An antibody Fv against a Lactobacillales glycosyltransferase

The starting design is an antibody Fv that sits across a helix, a strand and the neighboring loops of a glycosyltransferase from Lactobacillales, possibly a single domain of the enzyme. All structures and binding changes here are computed predictions, not experimental observations.

Target sequence: MKQPLRVLHFQGRMGKGGAETFMMNAYRNIDRSKFQFDFLIYNDFVDVKPYNVEIHELGGHIYAVPNPKKNIVGYIKGVNALLKEKHFDIVHNEVFFGGGLNLLLAKRAGIKKRIIHSHATKDGKKVIYF

Starting design: VH: EVQLVESGGGLVQPGGSLRLSCAASGFSLSHSFIHWVRQAPGKGLEWVAEFDGDLDGPYYADSVKGRFTISADTSKNTAYLQMNSLRAEDTAVYYCARGRYSFDPNIFSLLWDYWGQGTLVTVSS VL: DIQMTQSPSSLSASVGDRVTITCRASQSITYSLAWYQQKPGKAPKLLIYSASSLQSGVPSRFSGSRSGTDFTLTISSLQPEDFATYYCQQGYTIPYTFGQGTKVEIK

A model of the two together, with the target as the first chain:
Amino acid sequence: MKQPLRVLHFQGRMGKGGAETFMMNAYRNIDRSKFQFDFLIYNDFVDVKPYNVEIHELGGHIYAVPNPKKNIVGYIKGVNALLKEKHFDIVHNEVFFGGGLNLLLAKRAGIKKRIIHSHATKDGKKVIYF
Amino acid sequence: EVQLVESGGGLVQPGGSLRLSCAASGFSLSHSFIHWVRQAPGKGLEWVAEFDGDLDGPYYADSVKGRFTISADTSKNTAYLQMNSLRAEDTAVYYCARGRYSFDPNIFSLLWDYWGQGTLVTVSS
Amino acid sequence: DIQMTQSPSSLSASVGDRVTITCRASQSITYSLAWYQQKPGKAPKLLIYSASSLQSGVPSRFSGSRSGTDFTLTISSLQPEDFATYYCQQGYTIPYTFGQGTKVEIK
């Protein structure tokens, strides 16, 4: 049986903000036999969980790592450990700052498809496929 | 079977040097995290140093920074702790331990799942 | 640095008793808390990781829980082999720190 491609979203927080709402609408409507979503959040936000039950029911996972603004060494260790311990086909960066670090860590872990998604005042999205 | 065996402890004068070894078997140091943790006689546990093969640079507790150096020889599957400028307060049993990063249930946490037997370092005149 | 405060520092109990040991972190460590058992002259042995996950090979009478920055190790029915010193440890950030230990003695 063919397994779905797993996309790890570097989300930071899975609350009820605009980015999270957009992501959940996408997740509800994609073909989950082809794509599954997993989410990386910061430990600060493990108790911010309006979507956790729904994500689990859709077949996704939420992983928590240290916040890089408070503990950059722990963040790097956590991301490296996650990418080593779990399988992901694609990484998608949703966070405004630190996206370069996230993509570097994914590259070092051997993940070939890496996506940057900018939400700042810039025109349009920048998507990087490798 | 995972095993860690420390060696190199002994009696040394203040200001002296000693090198501890941690021979690992059952796993590869090239993809693993080795920590040194010490316990002064009758006291609790204190983290000393970390070697993480996936990251640049080892990390040290402030009490040993600049005096201790952690390293590994992956061809021998052995980690080392070079201890220089030793002080009386460095007297302890030194354990090496394998660090493991867990996402069970889904939250990153550092833990030490395997420990060696420890080696005693005594710093005394 | 994150300080880990255990209580009590010692306790006396009988075989079959329910034993509870607490550990408080000086700031949030989320669930990055482990419990170790240490017998005299031996290395620590991992019991609980991620606050509540039982390490493989550890008896189910051991359990852990979290409420904010307060963590609890519970032994539901104390056995003769459980008389030891117990340590909590935060694995959240460097320097990794331990509680001062709780000695469990036979009454």

Numbering is sequential along each chain. CDR-H3 occupies the center, where heavy-chain F103 and F108 lie between the target strand around V65 and the helix around A81. Acidic CDR-H2 residues pair with target K77 and K84 on that helix, while the light chain meets the loops at target N43 and N71. Each trial is compared with the parent sequence, meaning the best design so far.

1. For the light-chain T93A and I94Y variant, predicted binding strength stays about the same. Alanine gives up the hydrogen bond to target N71, and light-chain Y92 loses its packing on target P66, but the new tyrosine settles against target V73, which isoleucine only grazes. The gains and losses may cancel.

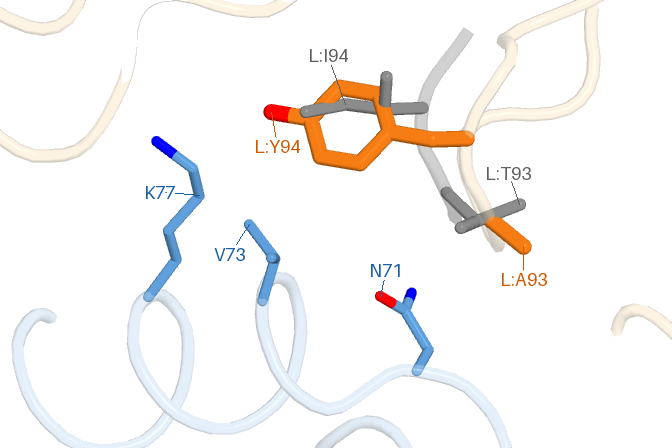
Light-chain T93A and I94Y near target N71, V73 and K77, with old side chains gray, new ones orange and target residues blue. Each close-up shows one of several predicted models, with close polar atoms joined by dashes; the description keeps to bonds found in a majority of the models.

2. The predicted effect of heavy-chain N106G with light-chain T30V is roughly neutral. Glycine loses the packing on target Y63, and heavy-chain I107 comes off target A64, but the backbone hydrogen bond from 106 to A64 survives, as it needs no side chain. Valine, similar in shape to threonine, still rests on target N43.

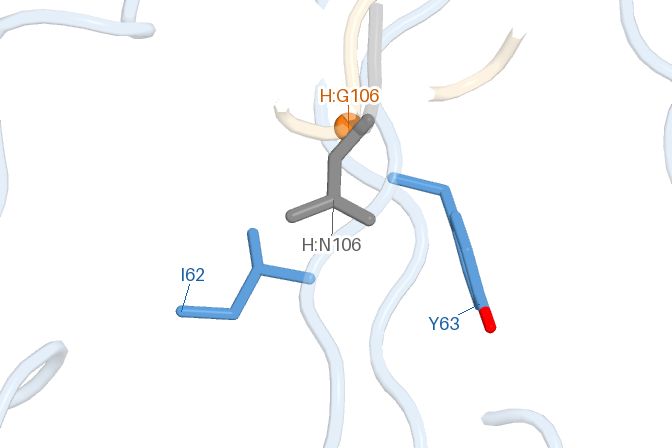
Heavy-chain N106G beside target I62 and Y63.

3. Should the binder carry heavy-chain N106G and I107L, its affinity is expected to hold about steady. Glycine again keeps the backbone bond to target A64. Leucine only brushes target V46 and A64, and heavy-chain F108 loses contact with target V65, so some loosening along the strand seems tolerable.

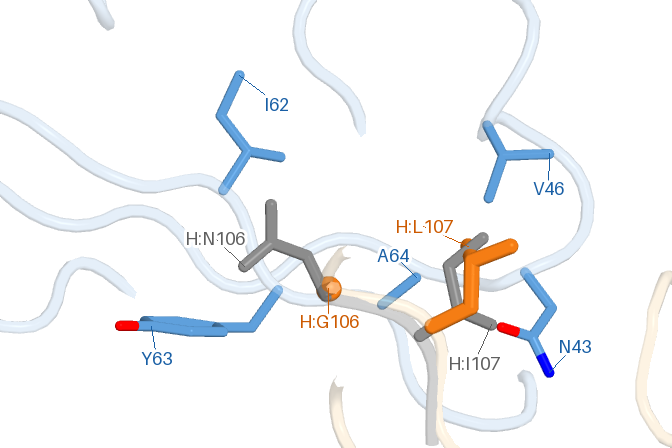
Heavy-chain N106G and I107L with target V46, Y63 and A64.

4. Light-chain Y92R comes out as strongly unfavorable for predicted binding. The tyrosine lies against target N43 and P66 and makes a backbone hydrogen bond to target N71. The variant cannot be placed reliably, but a flexible, charged arginine is plausibly a poor substitute for a ring against proline.

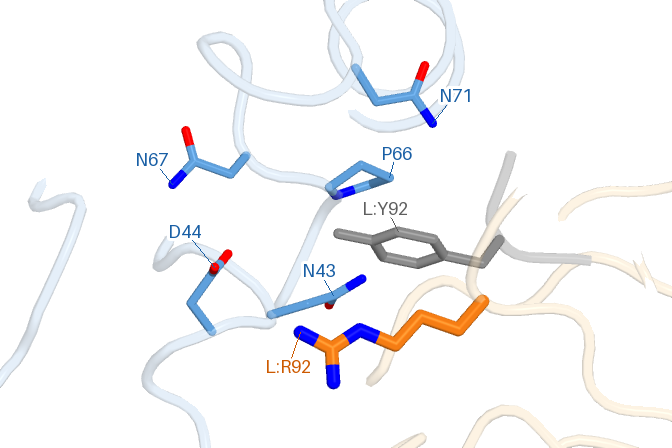
Light-chain Y92R among target N43, P66 and N71.

5. Should heavy-chain N106T and F108H be made, recognition of the target is predicted to deteriorate sharply. F108 normally contacts target V65, P66, K77, G78 and A81, and no dependable complex emerges here. The smaller, polar histidine probably suits this largely nonpolar surface badly, though threonine may contribute.

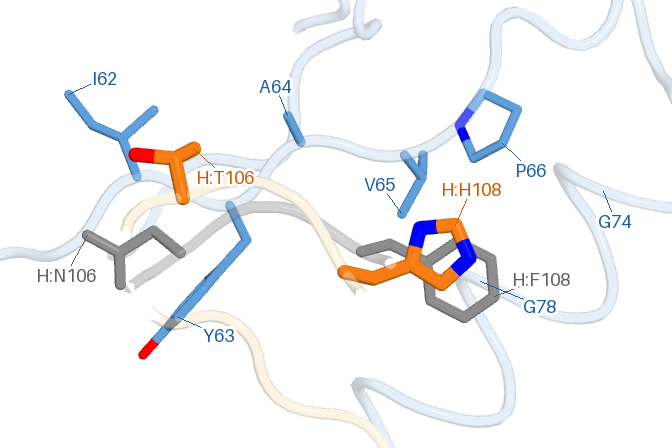
Heavy-chain N106T and F108H with target Y63, A64, V65 and P66.

6. Against the parent sequence, heavy-chain F108E with light-chain I94Q ranks far lower for predicted binding. The variant's position is uncertain. Since I94 only skims target V73 and K77, the likelier cause is the cost of burying a carboxylate where the phenyl ring sits.

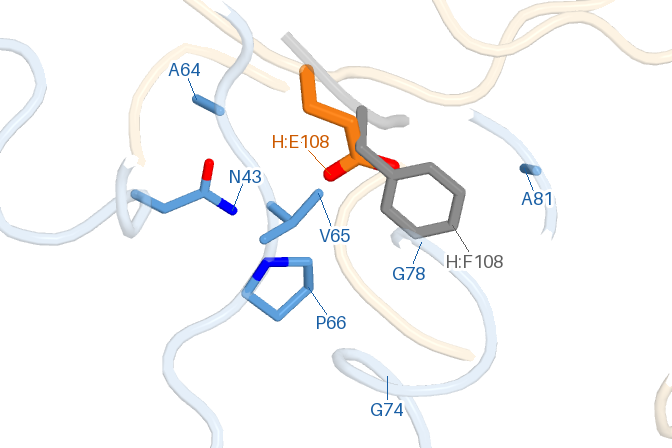
Heavy-chain F108E facing target V65, P66, G78 and A81.

7. With heavy-chain F103T and light-chain T30S, predicted binding strength shrinks. F103 spans target Y63, V65, G78, A81 and L82, a patch that threonine is presumably too short to cover. Serine may also offer less to target N43, but there is no trustworthy structure to check either idea.

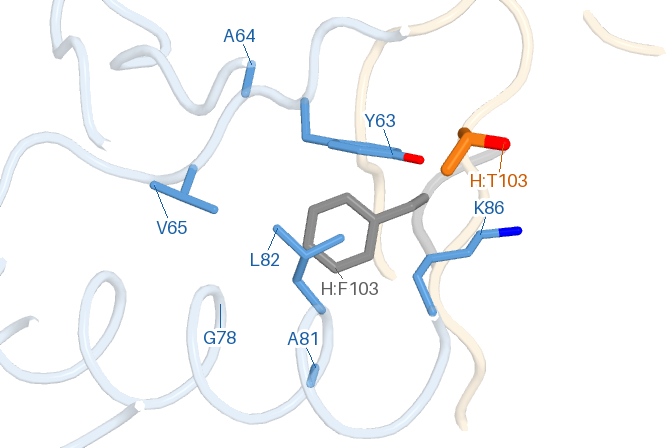
Heavy-chain F103T with target Y63, V65, A81 and L82.

8. The modelled effect of heavy-chain D52W and F108W on binding is strongly negative. One mutation removes a salt-bridge partner of target K77, and the other puts a larger ring between strand and helix. With the binding mode unresolved, lost charge pairing and crowding are both candidates.

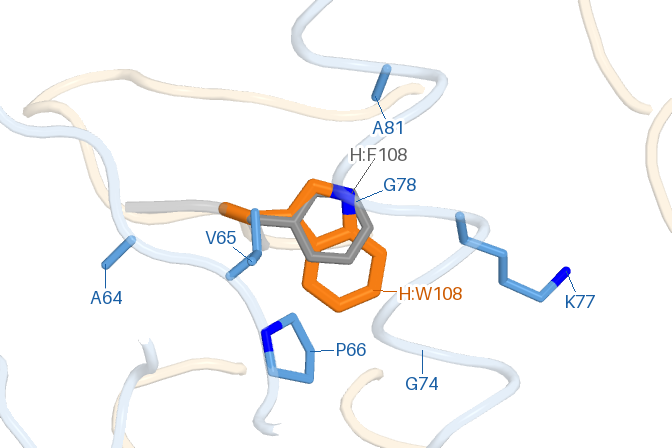
Heavy-chain F108W near target V65, P66, K77 and G78.

9. If the binder carries heavy-chain E50N and D54S, its affinity is expected to fall. These acids form salt bridges with target K77 and K84, respectively. No convincing placement is found, but neutralizing both likely weakens the attraction to the helix's lysines.

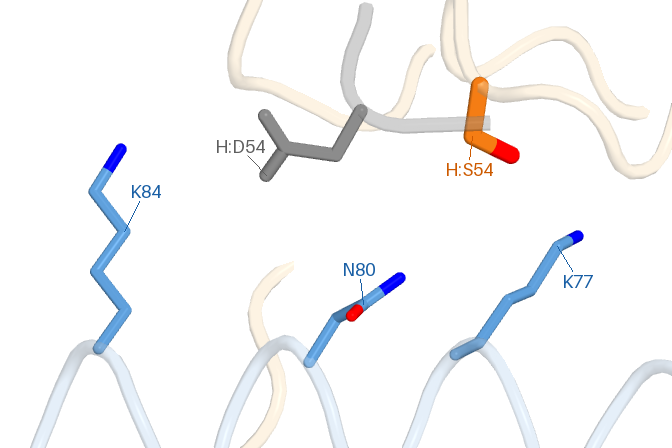
Heavy-chain D54S with target K77, N80 and K84.

10. Heavy-chain Y101E registers as highly unfavorable for computed binding. The tyrosine hydrogen-bonds to target K77 and leans on both K77 and A81, whereas the glutamate variant has no well-defined fit. An acid near lysine might look attractive, yet this position appears to need the ring's reach and packing surface.

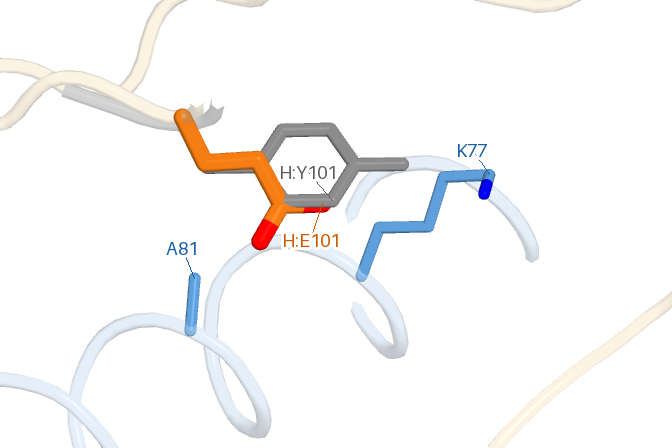
Heavy-chain Y101E beside target K77 and A81.

11. With heavy-chain D54N and L55M, recognition is predicted to continue essentially unaltered. Asparagine loses the salt bridge to target K84, and methionine trades leucine's contact with target K77 for one with target R108. Either that bridge matters little or the new packing compensates. None of the mutations so far is carried forward.

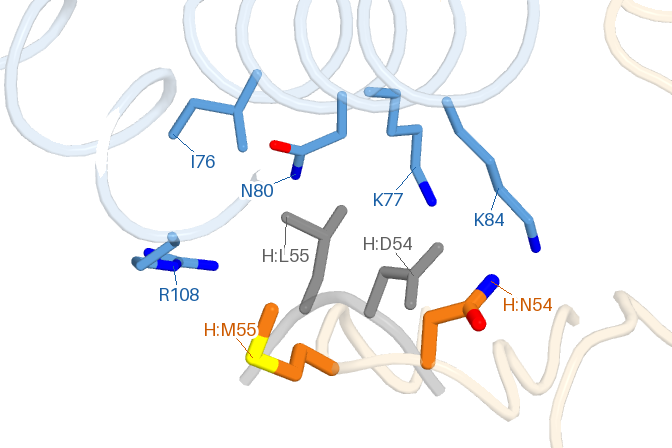
Heavy-chain D54N and L55M with target K77, K84 and R108.

12. Benchmarked against the parent sequence, light-chain T93M ranks far higher for predicted binding. Threonine's hydrogen bond to target N71 gives way to methionine packing on the same residue. A long, flexible side chain may gain more by covering this loop than a hydrogen bond gains in competition with water. Alanine in trial 1 offers no such cover. T93M joins the parent sequence.

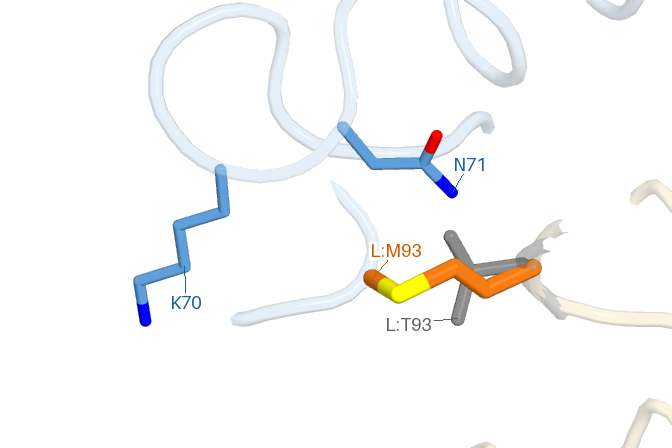
Light-chain T93M beside target K70 and N71.

13. For heavy-chain I107R, modelled binding weakens. In the new parent, isoleucine nestles against target V46 and A64, while arginine hardly reaches N43 and A64. Heavy-chain N106 shifts from target Y63 to I62 and loses its backbone bond to A64. On the helix, heavy-chain D52 replaces H31 in a backbone hydrogen bond to target K84, and heavy-chain F33 meets target A81, apparently too little to offset the disturbed strand pairing.

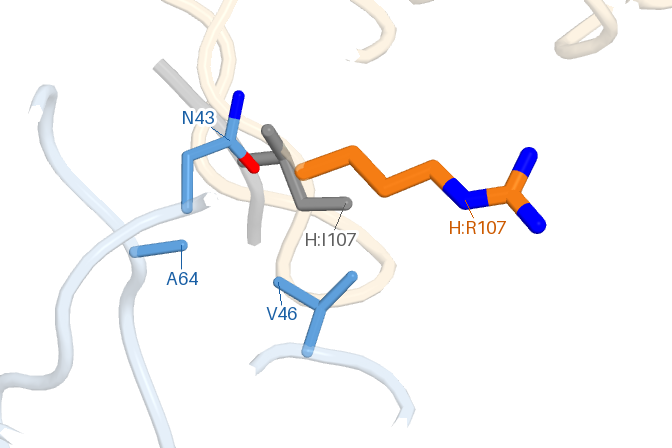
Heavy-chain I107R with target N43, V46 and A64.

14. The computed effect of heavy-chain F103M on binding is strongly negative. Methionine retains target Y63 and L82 but misses V65 and A81, and heavy-chain I107 slips off target A64. Heavy-chain D52 regains a salt bridge to target K77 that this parent lacks, yet the ring's broad coverage seems to matter more.

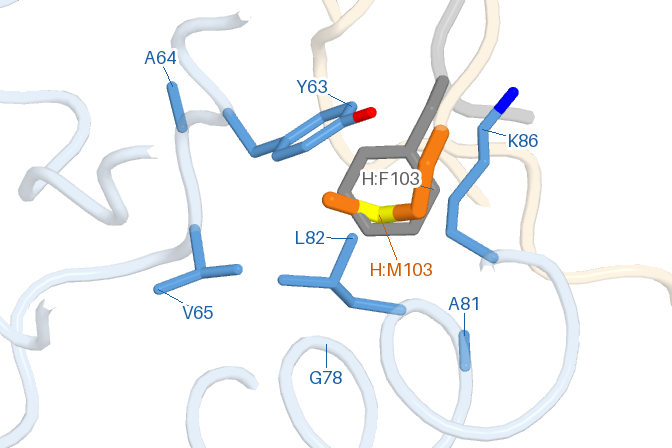
Heavy-chain F103M among target Y63, V65, A81 and L82.

15. Should light-chain T30V and Y96L be made, recognition is expected to deteriorate. Valine keeps target N43 and adds V46, while leucine loses the tyrosine's marginal contact with target K77. That lysine gains a salt bridge with heavy-chain D52 but loses its hydrogen bond to heavy-chain Y101. Since T30V is tolerated in trial 2, suspicion falls on Y96L, which may remove support around the lysine.

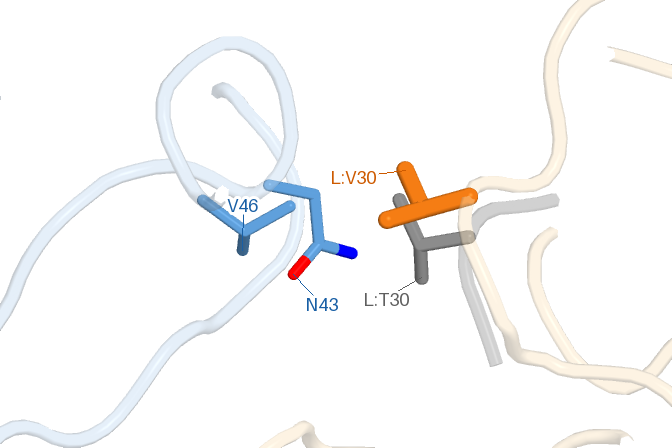
Light-chain T30V near target N43 and V46.

16. Heavy-chain F108H with light-chain I94E is very unfavorable for predicted binding. As in trial 5, histidine replaces the central phenylalanine and no reliable complex results. The accompanying mutation differs and I94 is peripheral, which points toward F108H without isolating it.

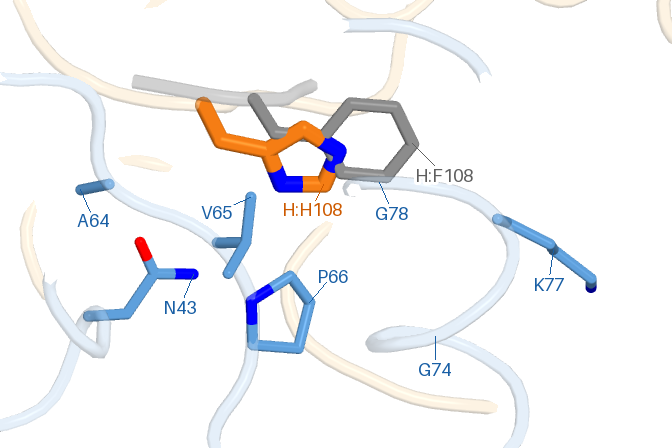
Heavy-chain F108H with target V65, P66, K77 and G78.

17. Compared with the parent sequence, heavy-chain N106G with light-chain T30Y ranks higher for predicted binding. Glycine keeps the backbone bond to target A64, although it gives up target Y63 and heavy-chain I107 leaves A64. The tyrosine extends across target N43 and D44. Nearby, light-chain Y31 now rests on target V46 and hydrogen-bonds to target D47, which also forms a salt bridge with light-chain framework R66. Earlier pairs containing N106G are neutral, so this wider light-chain footprint is the likelier explanation, though neither mutation is tested alone. Both are kept.

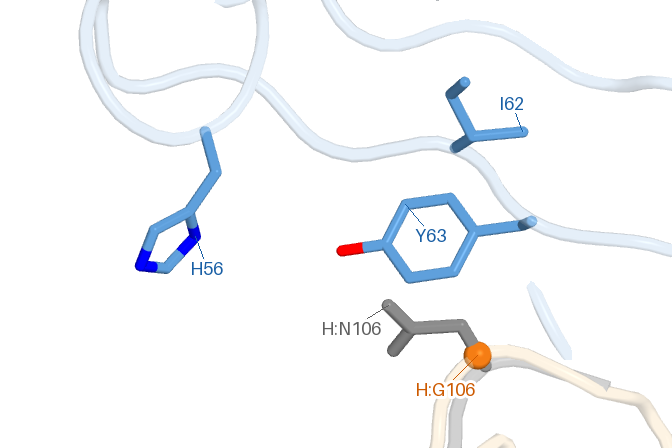
Heavy-chain N106G with target H56, I62 and Y63.

The best design combines light-chain T30Y and T93M with heavy-chain N106G. Its interface is modelled with confidence, and its predicted binding is far better than that of the starting design.

Final design: VH: EVQLVESGGGLVQPGGSLRLSCAASGFSLSHSFIHWVRQAPGKGLEWVAEFDGDLDGPYYADSVKGRFTISADTSKNTAYLQMNSLRAEDTAVYYCARGRYSFDPGIFSLLWDYWGQGTLVTVSS VL: DIQMTQSPSSLSASVGDRVTITCRASQSIYYSLAWYQQKPGKAPKLLIYSASSLQSGVPSRFSGSRSGTDFTLTISSLQPEDFATYYCQQGYMIPYTFGQGTKVEIK

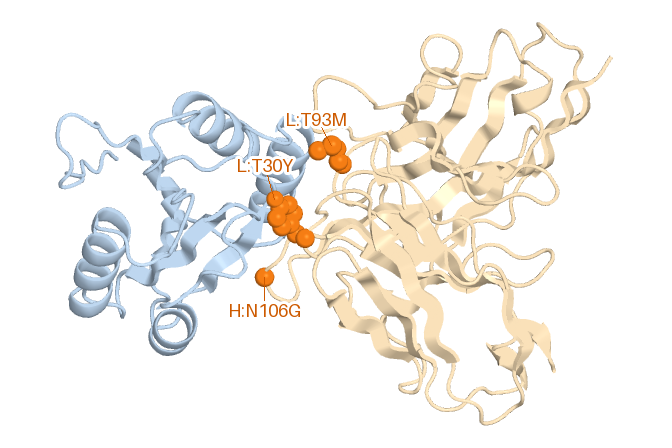
The final complex, with the target pale blue, the binder pale orange and side chains that differ from the start as orange spheres.

Against this target, the predictions favor an aromatic core: phenylalanines at heavy-chain 103 and 108 between strand and helix, heavy-chain Y101 against target K77, and light-chain Y92 on target P66. Around it, they favor keeping heavy-chain E50 and D52 acidic near target K77, although these are only changed alongside other residues, while the D54 bridge looks negotiable. Heavy-chain 106 seems to need its backbone bond to target A64 more than its side chain, and heavy-chain 107 suits an aliphatic residue.

The predicted gains come with fuller coverage of the target's loops, by methionine at light-chain 93 and probably tyrosine at light-chain 30. The changes to avoid are charged or small polar replacements for the core aromatics, methionine at heavy-chain 103, arginine at heavy-chain 107, and neutralizing heavy-chain E50 and D54 together. Tryptophan at heavy-chain 108 and leucine at light-chain 96 are also suspect.